The target was a DUF192 domain-containing protein from Paracoccus.

Target sequence: MPLRSVVAGAMLPLALSAGAAAAQDNCAPGHAILTTPTGAQSVFTVEIAADPAARAQGLMGRRQLLRSHGMLFVYETPQPAGFWMKNTLIPLDMLFFDQRGVLRHVHPQAQPHDLTIVPGAAPGDPDPDRLLVLELAGGEAARRGLVPGTTLRHPSVPRATAAAPCD

Starting minibinder sequence: QGQGRTLKEMYRQMLEEIEEDPEGFIEVFSEHPERLRREIEAIREFAEEEFPGDPAVKRLLELLEEILREVERRQ

Modelled complex:
Amino acid sequence: MPLRSVVAGAMLPLALSAGAAAAQDNCAPGHAILTTPTGAQSVFTVEIAADPAARAQGLMGRRQLLRSHGMLFVYETPQPAGFWMKNTLIPLDMLFFDQRGVLRHVHPQAQPHDLTIVPGAAPGDPDPDRLLVLELAGGEAARRGLVPGTTLRHPSVPRATAAAPCD
Amino acid sequence: QGQGRTLKEMYRQMLEEIEEDPEGFIEVFSEHPERLRREIEAIREFAEEEFPGDPAVKRLLELLEEILREVERRQ
């Protein structure tokens, strides 16, 4: 019987995500890099809403938002933020960051057409001011473990105050 | 209009839109009256602390309470 070469397909356990994230860890406006308090990283491709008209429009009328995509709202100065789901067709998670790019409040699963106003801070928060808000597809904050204390790395976070500065 | 503004601007925007179309708000909240009850409580707890004595916040609460009475009547 002829011996045939057996190609052993060894499944190498590769820790790819951390290396790949580091290789793509440039501070580009199109990417928001989130690092949880435990060190887990998530990268989102983002649209930027940095002027009053763009922030007012937001994700209104969108029929889909990919799980790796979001919209980053940027205010001119830290101040209390307010959001609603008027004319918004898909469920969203709202993530509210202070001027350091630190996640301070998460509003998960905001529902389409909900006309209630979502404040960017919980009642009694001694520091309710927010500089940035990230909207993600509903459920992504939970799926990725995005909790208060998560840091945002993005060019829109002022270098002087950034917890995770661009270099 | 818009999805995101300052919190104060959002309360003023909601007030203006209710004054222009109160029936639209009644219809939306009739589907989910619990959301309206939570909004009123949230404004009392949070917005009155952040914007004390703001006449727009006071007026908005009055209108939301009127809307809530109508929503509950329709239940």
């Amino acid at each position: 019987m002829p011996l045939r070469s057996v190609v052993a397909g060894a499944m190498l356990p590769l820790a790819l995500s951390a290396g790949a994230a580091a290789a793509q860890d440039n501070c580009a406006p199109g990417h928001a890099i989130l690092t949880t308090p435990t060190g887990a990283q998530s990268v989102f491709t983002v649209e930027i809403a940095a002027d009053p008209a763009a922030r007012a429009q937001g994700l209104m009328g969108r029929r889909q938002l990919l799980r790796s995509h979001g919209m980053l709202f940027v205010y001119e100065t830290p101040q209390p933020a307010g959001f609603w789901m008027k004319n918004t067709l898909i469920p969203l998670d709202m993530l509210f960051f202070d001027q350091r790019g630190v996640l301070r409040h998460v509003h998960p699963q905001a529902q389409p057409h909900d006309l209630t106003i979502v404040p960017g801070a919980a009642p009694g928060d001694p520091d309710p001011d927010r500089l940035l808000v990230l909207e993600l597809a509903g459920g992504e904050a939970a799926r990725r473990g995005l909790v208060p204390g998560t840091t945002l790395r993005h060019p829109s976070v002022p270098r002087a105050t950034a917890a995770a500065p661009c270099d | 209009q818009g999805q995101g503004r300052t919190l104060k601007e959002m309360y003023r925007q909601m007030l203006e839109e209710i004054e222009e179309d109160p029936e639209g708000f009644i219809e939306v909240f009739s589907e989910h009256p619990e959301r309206l009850r939570r909004e009123i409580e949230a404004i009392r707890e949070f917005a009155e602390e952040e914007f004390p004595g703001d006449p727009a916040v006071k007026r908005l609460l009055e209108l939301l309470e009127e809307i809530l009475r109508e929503v509950e009547r329709r239940q």

All structures and binding effects described here were computed, and only experiments could confirm them.

The first candidate changed the binder's arginine 5 to isoleucine and was predicted to be severely harmful. Arg5, in a short strand, had used its backbone to hydrogen-bond with the target's Tyr75 and Gly82. Ile5 kept the Tyr75 bond but lost the pairing with Gly82, while the binder's Met10 gained contact with the target's Phe83. A side chain that branches so near the backbone may have hindered the close approach that pairing requires.

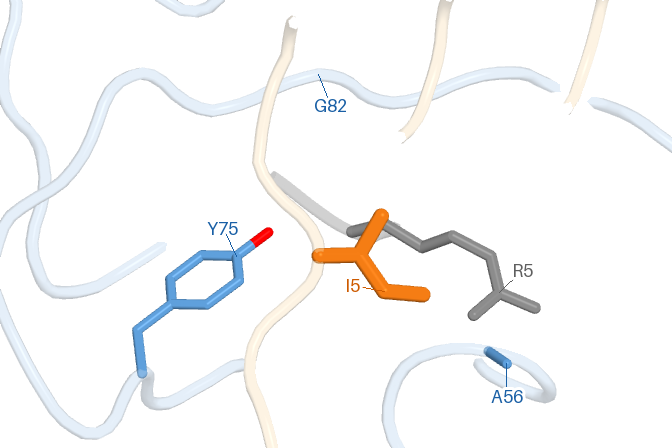
Arginine 5 to isoleucine, with the old side chain in gray, the new one in orange and the target's Ala56, Tyr75 and Gly82 in blue. The close-ups each come from a single predicted structure, whose polar contacts are dashed; the text goes by what most predictions agree on, which may be fewer bonds.

Changing glutamate 39 to tyrosine, in the binder's third helix, was predicted to impair binding. Glu39 had rested against the target's Thr116 and hydrogen-bonded to the backbone of Ile117. Tyrosine did both and also leaned on Ile117, but the binder's Phe29 lost touch with the target's Leu115. The large ring may have been awkward to accommodate, although the contacts gave no clear cause.

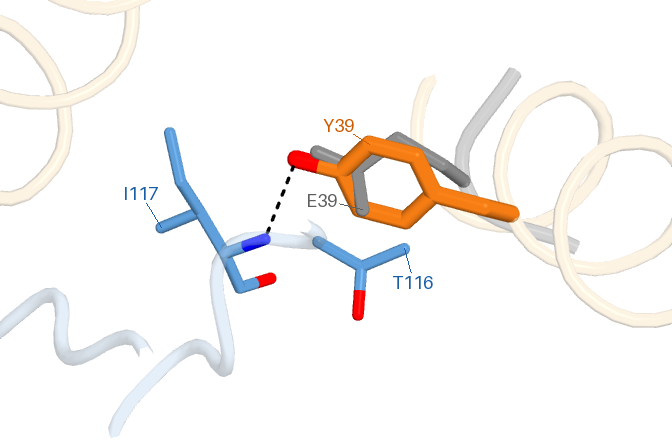
Glutamate 39 to tyrosine, beside the target's Thr116 and Ile117.

The candidate that changed glycine 4 to lysine underperformed badly in silico. Gly4, in the binder's strand, had formed a backbone-to-backbone hydrogen bond with the target's Arg55. Lys4 gave this up and only grazed the target's Tyr75 and Phe83. Glycine fits tight spaces and adopts backbone angles that other residues resist, and either property could have mattered here.

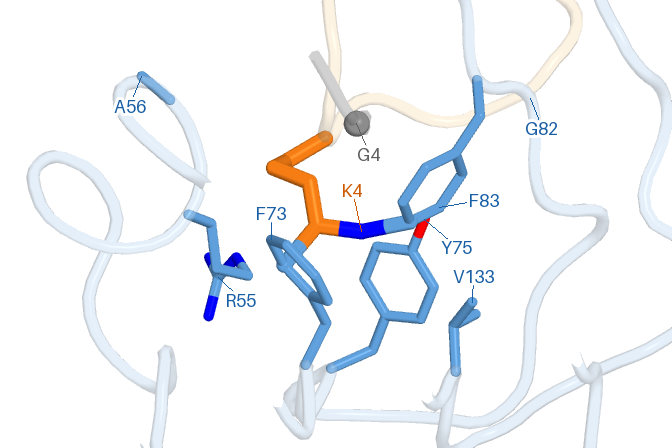
Glycine 4 to lysine, with target residues including Arg55, Tyr75 and Phe83.

In the loop preceding that strand, glycine 2 to phenylalanine was predicted to be damaging. The backbone of Gly2 had hydrogen-bonded to the target's Trp84. Phe2 lacked that bond and merely brushed the target's Ala56 and Trp84, so its ring apparently buried too little surface to repay the loss.

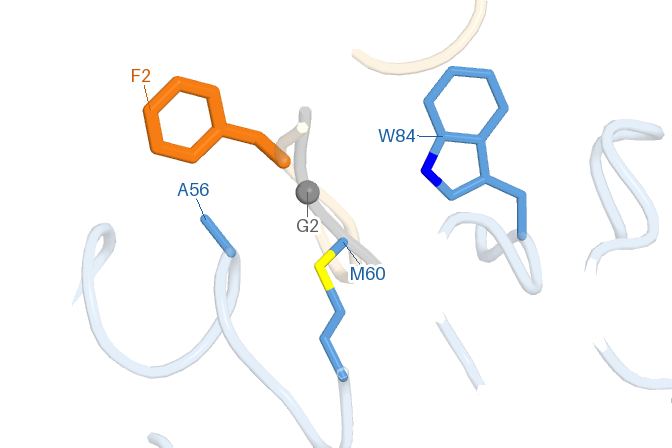
Glycine 2 to phenylalanine, near the target's Ala56, Met60 and Trp84.

Changing arginine 5 to glycine was predicted to be helpful, and this candidate replaced the starting design as the current lead. Gly5 preserved the backbone pairing with the target's Gly82, although the Tyr75 bond was absent from this model. Together with the isoleucine result, this suggested that the position served mainly through its backbone, and that removing the side chain let the strand settle more easily.

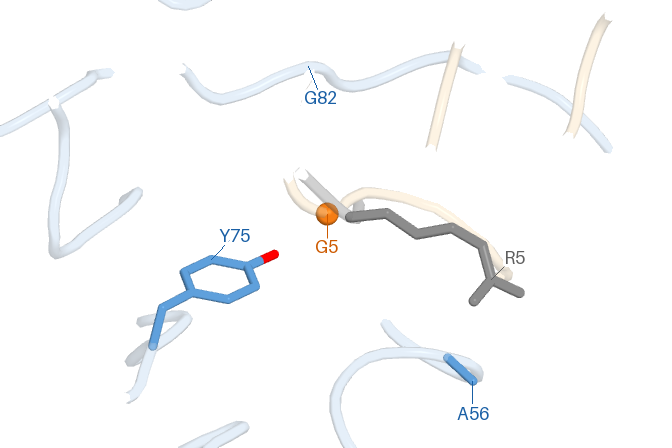
Arginine 5 to glycine, with the target's Ala56, Tyr75 and Gly82.

Glutamine 3 to histidine, in the binder's opening loop, was predicted to be harmless but no better, and the current lead stood. Gln3 had touched the target's Phe83 and hydrogen-bonded with Glu135 and the backbones of Leu59 and Trp84. His3 lost the Leu59 bond, retained the other partners, bonded with the Ala56 backbone and reached Gly58, Met60 and Phe73. Both side chains can donate hydrogen bonds, which may have made them interchangeable beside the acidic Glu135.

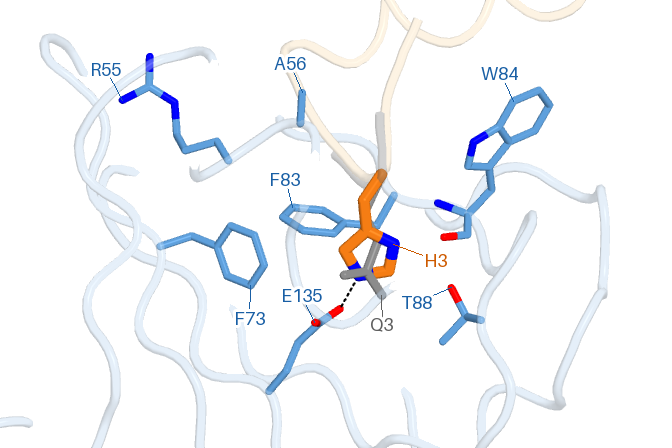
Glutamine 3 to histidine, among target residues including Ala56, Phe73, Phe83, Trp84 and Glu135.

With valine 28 changed to phenylalanine, the next candidate outperformed the current lead in silico and took its place. Val28, in the binder's second helix, had reached only the target's Leu115, whereas Phe28 lay against both Asp114 and Leu115. The binder's Arg35 also gained a hydrogen bond to the target's Thr116, while the binder's Phe29 left Leu115. The broader hydrophobic ring probably covered this target loop more fully.

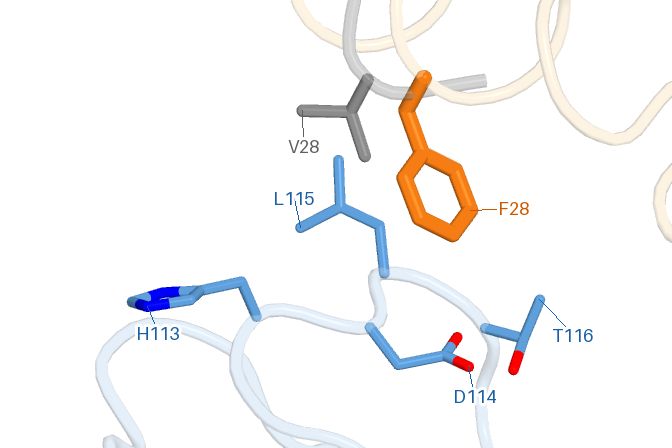
Valine 28 to phenylalanine, against the target loop from His113 to Thr116.

At the same position, phenylalanine 28 to arginine was predicted to be harmful, so phenylalanine stayed. Arg28 touched the target's His113 and Leu115 but left Asp114, forming no salt bridge despite their opposite charges. Elsewhere, the binder's Gly5, Arg35 and Glu45 lost contacts seen in the current lead with the target's Tyr75, Thr116 and Pro123, respectively. A flexible, charged chain was probably a poorer cover for Leu115.

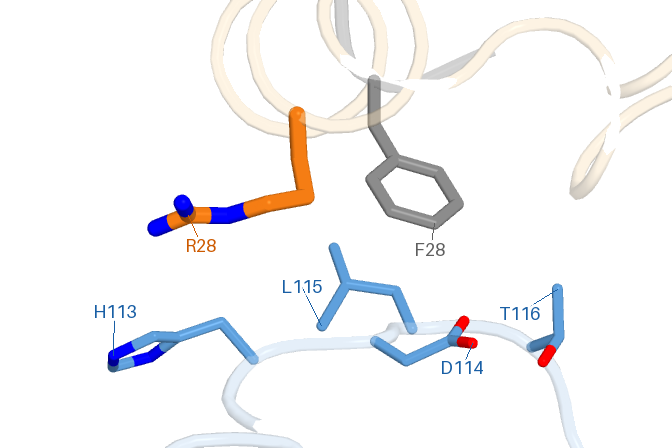
Phenylalanine 28 to arginine, with the target's His113, Asp114, Leu115 and Thr116.

Glutamate 50 to leucine, in the third helix, was predicted to improve binding and was carried forward in a new current lead. Glu50 had only skimmed the target's Pro80 and Pro128, whereas Leu50 settled against Pro80. Proline's nonpolar ring offers nothing to a carboxylate, so leucine was plausibly the better match. The gain came even though the binder's Gly5 and Arg35 lost their hydrogen bonds to the target's Tyr75 and Thr116, suggesting that neither was essential.

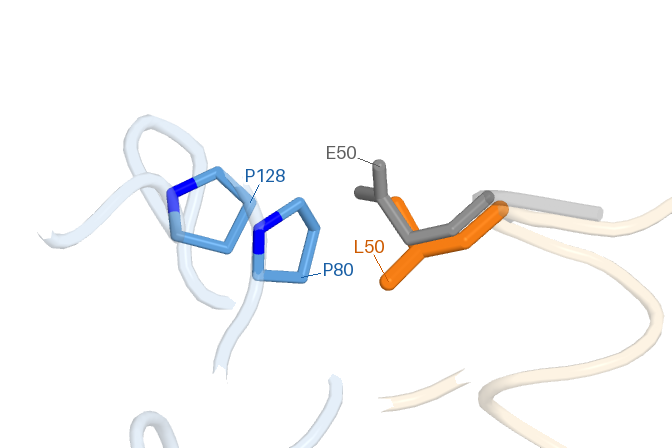
Glutamate 50 to leucine, beside the target's Pro80 and Pro128.

In the binder's first helix, methionine 14 to glutamine was predicted to be tolerated, without displacing the current lead. Like methionine, Gln14 lay against the target's Trp84 and Ile117, and it added a hydrogen bond to the Leu115 backbone. Some nonpolar contacts appeared elsewhere, but the binder's Glu39 and Glu49 lost their bonds to the target's Ile117 and Gly124. The gains and losses may have cancelled.

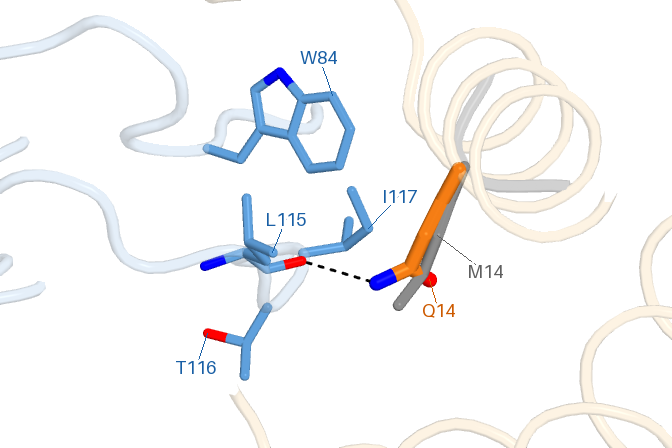
Methionine 14 to glutamine, with the target's Trp84, Leu115, Thr116 and Ile117.

The edit of phenylalanine 25 to leucine, in the second helix, underperformed in silico. Both residues touched the target's Leu115, so the contacts did not explain the decline. The smaller side chain may have covered that leucine less completely or given less support to the binder's own fold.

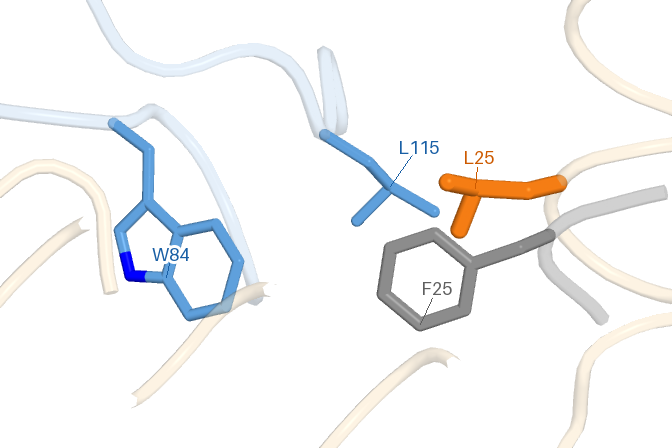
Phenylalanine 25 to leucine, near the target's Trp84 and Leu115.

Changing glutamate 45 to alanine was predicted to be neutral and was not adopted. Alanine maintained the third helix's contact with the target's Pro123, which suggested that the acidic tip of glutamate had contributed little there.

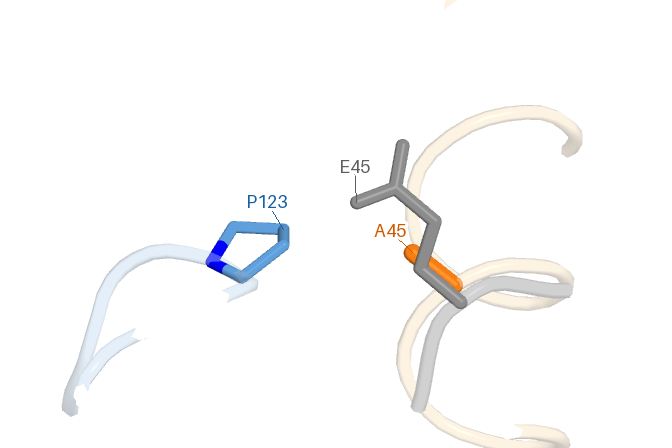
Glutamate 45 to alanine, beside the target's Pro123.

Glutamine 3 to histidine was tried again, now in a binder carrying Phe28 and Leu50, and performed on a par with the current lead in silico. Histidine again surrendered the bond to the target's Leu59 and reached Gly58 and Phe73. It kept the bond to Glu135 and this time added one to Thr88. A richer set of contacts had brought no predicted advantage, and glutamine remained.

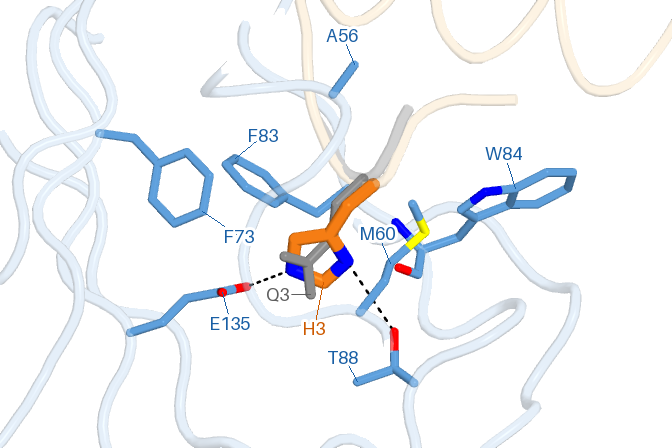
Glutamine 3 to histidine, with target residues including Met60, Phe73, Trp84, Thr88 and Glu135.

Methionine 10 to phenylalanine, in the first helix, was predicted to be highly damaging. Both side chains met the target's Gly82, Phe83, Trp84 and Ile117. The binder's Leu7 lost contact with the target's Ala81, but several hydrogen bonds appeared elsewhere, so the contacts hardly accounted for so large a drop. Possibly the rigid ring strained a space into which methionine could bend.

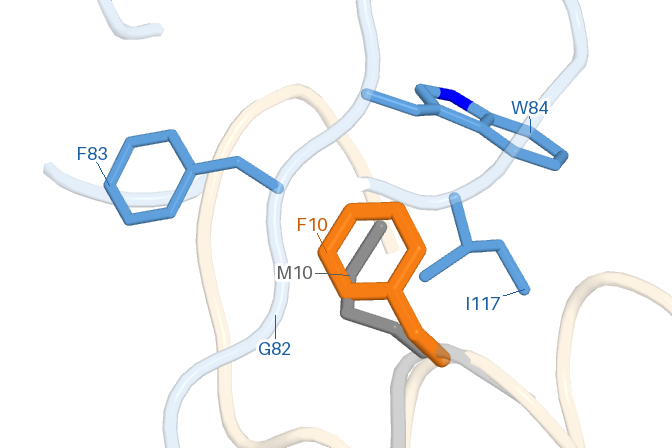
Methionine 10 to phenylalanine, among the target's Gly82, Phe83, Trp84 and Ile117.

For glutamate 39 to histidine, the predicted effect was harmless, with no gain to carry forward. His39 preserved the contact with the target's Thr116 and the hydrogen bond to the Ile117 backbone, and it also rested on Ile117. Tyrosine had made the same contacts and fared worse, so histidine's smaller size may have been the difference. A negative charge appeared unnecessary.

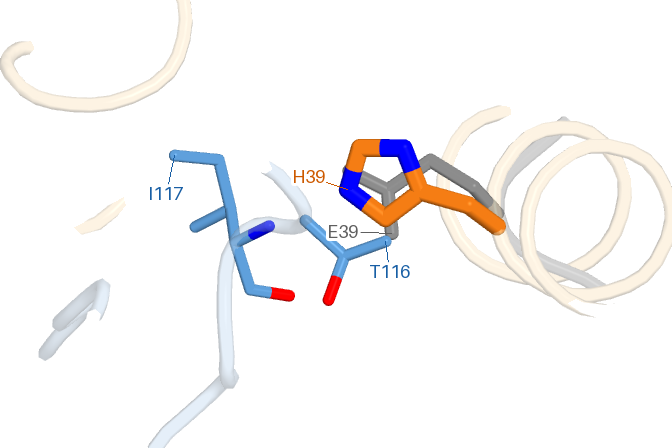
Glutamate 39 to histidine, beside the target's Thr116 and Ile117.

Changing glutamate 17 to glutamine was predicted to be tolerated and left the current lead in place. Glu17, in the first helix, had lain against the target's Trp84 and Lys86 and formed a salt bridge with the lysine. Gln17 kept both contacts without the bridge. Ion pairs exposed to water often contribute little, which may have been the case here.

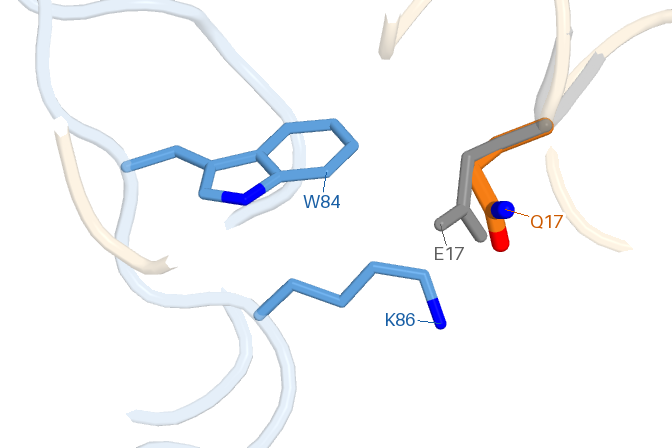
Glutamate 17 to glutamine, with the target's Trp84 and Lys86.

The best design overall combined arginine 5 to glycine, valine 28 to phenylalanine and glutamate 50 to leucine. It was predicted to bind far better than the starting design, with a confidently modelled interface.

Final sequence: QGQGGTLKEMYRQMLEEIEEDPEGFIEFFSEHPERLRREIEAIREFAEELFPGDPAVKRLLELLEEILREVERRQ

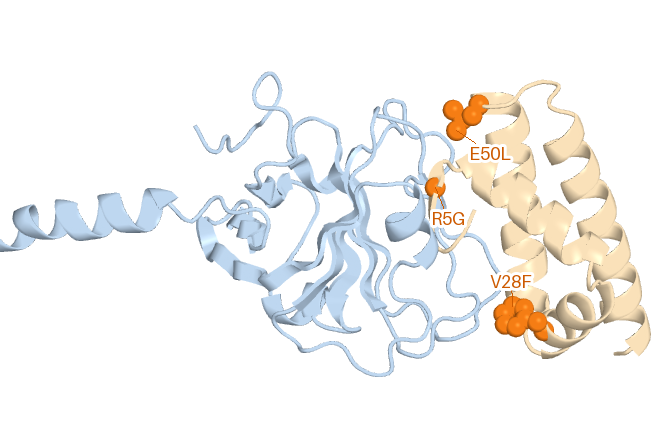
The whole final complex, with the target in pale blue, the binder in pale orange and the side chains that differ from the start as orange spheres.

For this target, the predictions favored a binder whose opening residues could bring their backbone close to the target's Ala56, Gly82 and Trp84. That meant glycine at binder positions 2, 4 and 5, with glutamine or histidine at position 3 to hydrogen-bond with the target's Glu135. Beyond that segment, they favored well-fitted nonpolar side chains: flexible methionine at position 10 against the target's Trp84 and Ile117, phenylalanine at 25 and 28 over its Leu115, and leucine at 50 on its Pro80. Binder position 39 accepted glutamate or histidine as a partner for the target's Ile117 backbone, while positions 14 and 17 tolerated glutamine and position 45 tolerated alanine.

The predictions most strongly disfavored lysine at binder position 4, isoleucine at 5 and phenylalanine at 10. They also argued against phenylalanine at 2, leucine at 25, arginine at 28 and tyrosine at 39. Throughout, they seemed to reward a side chain's fit more than its number of contacts.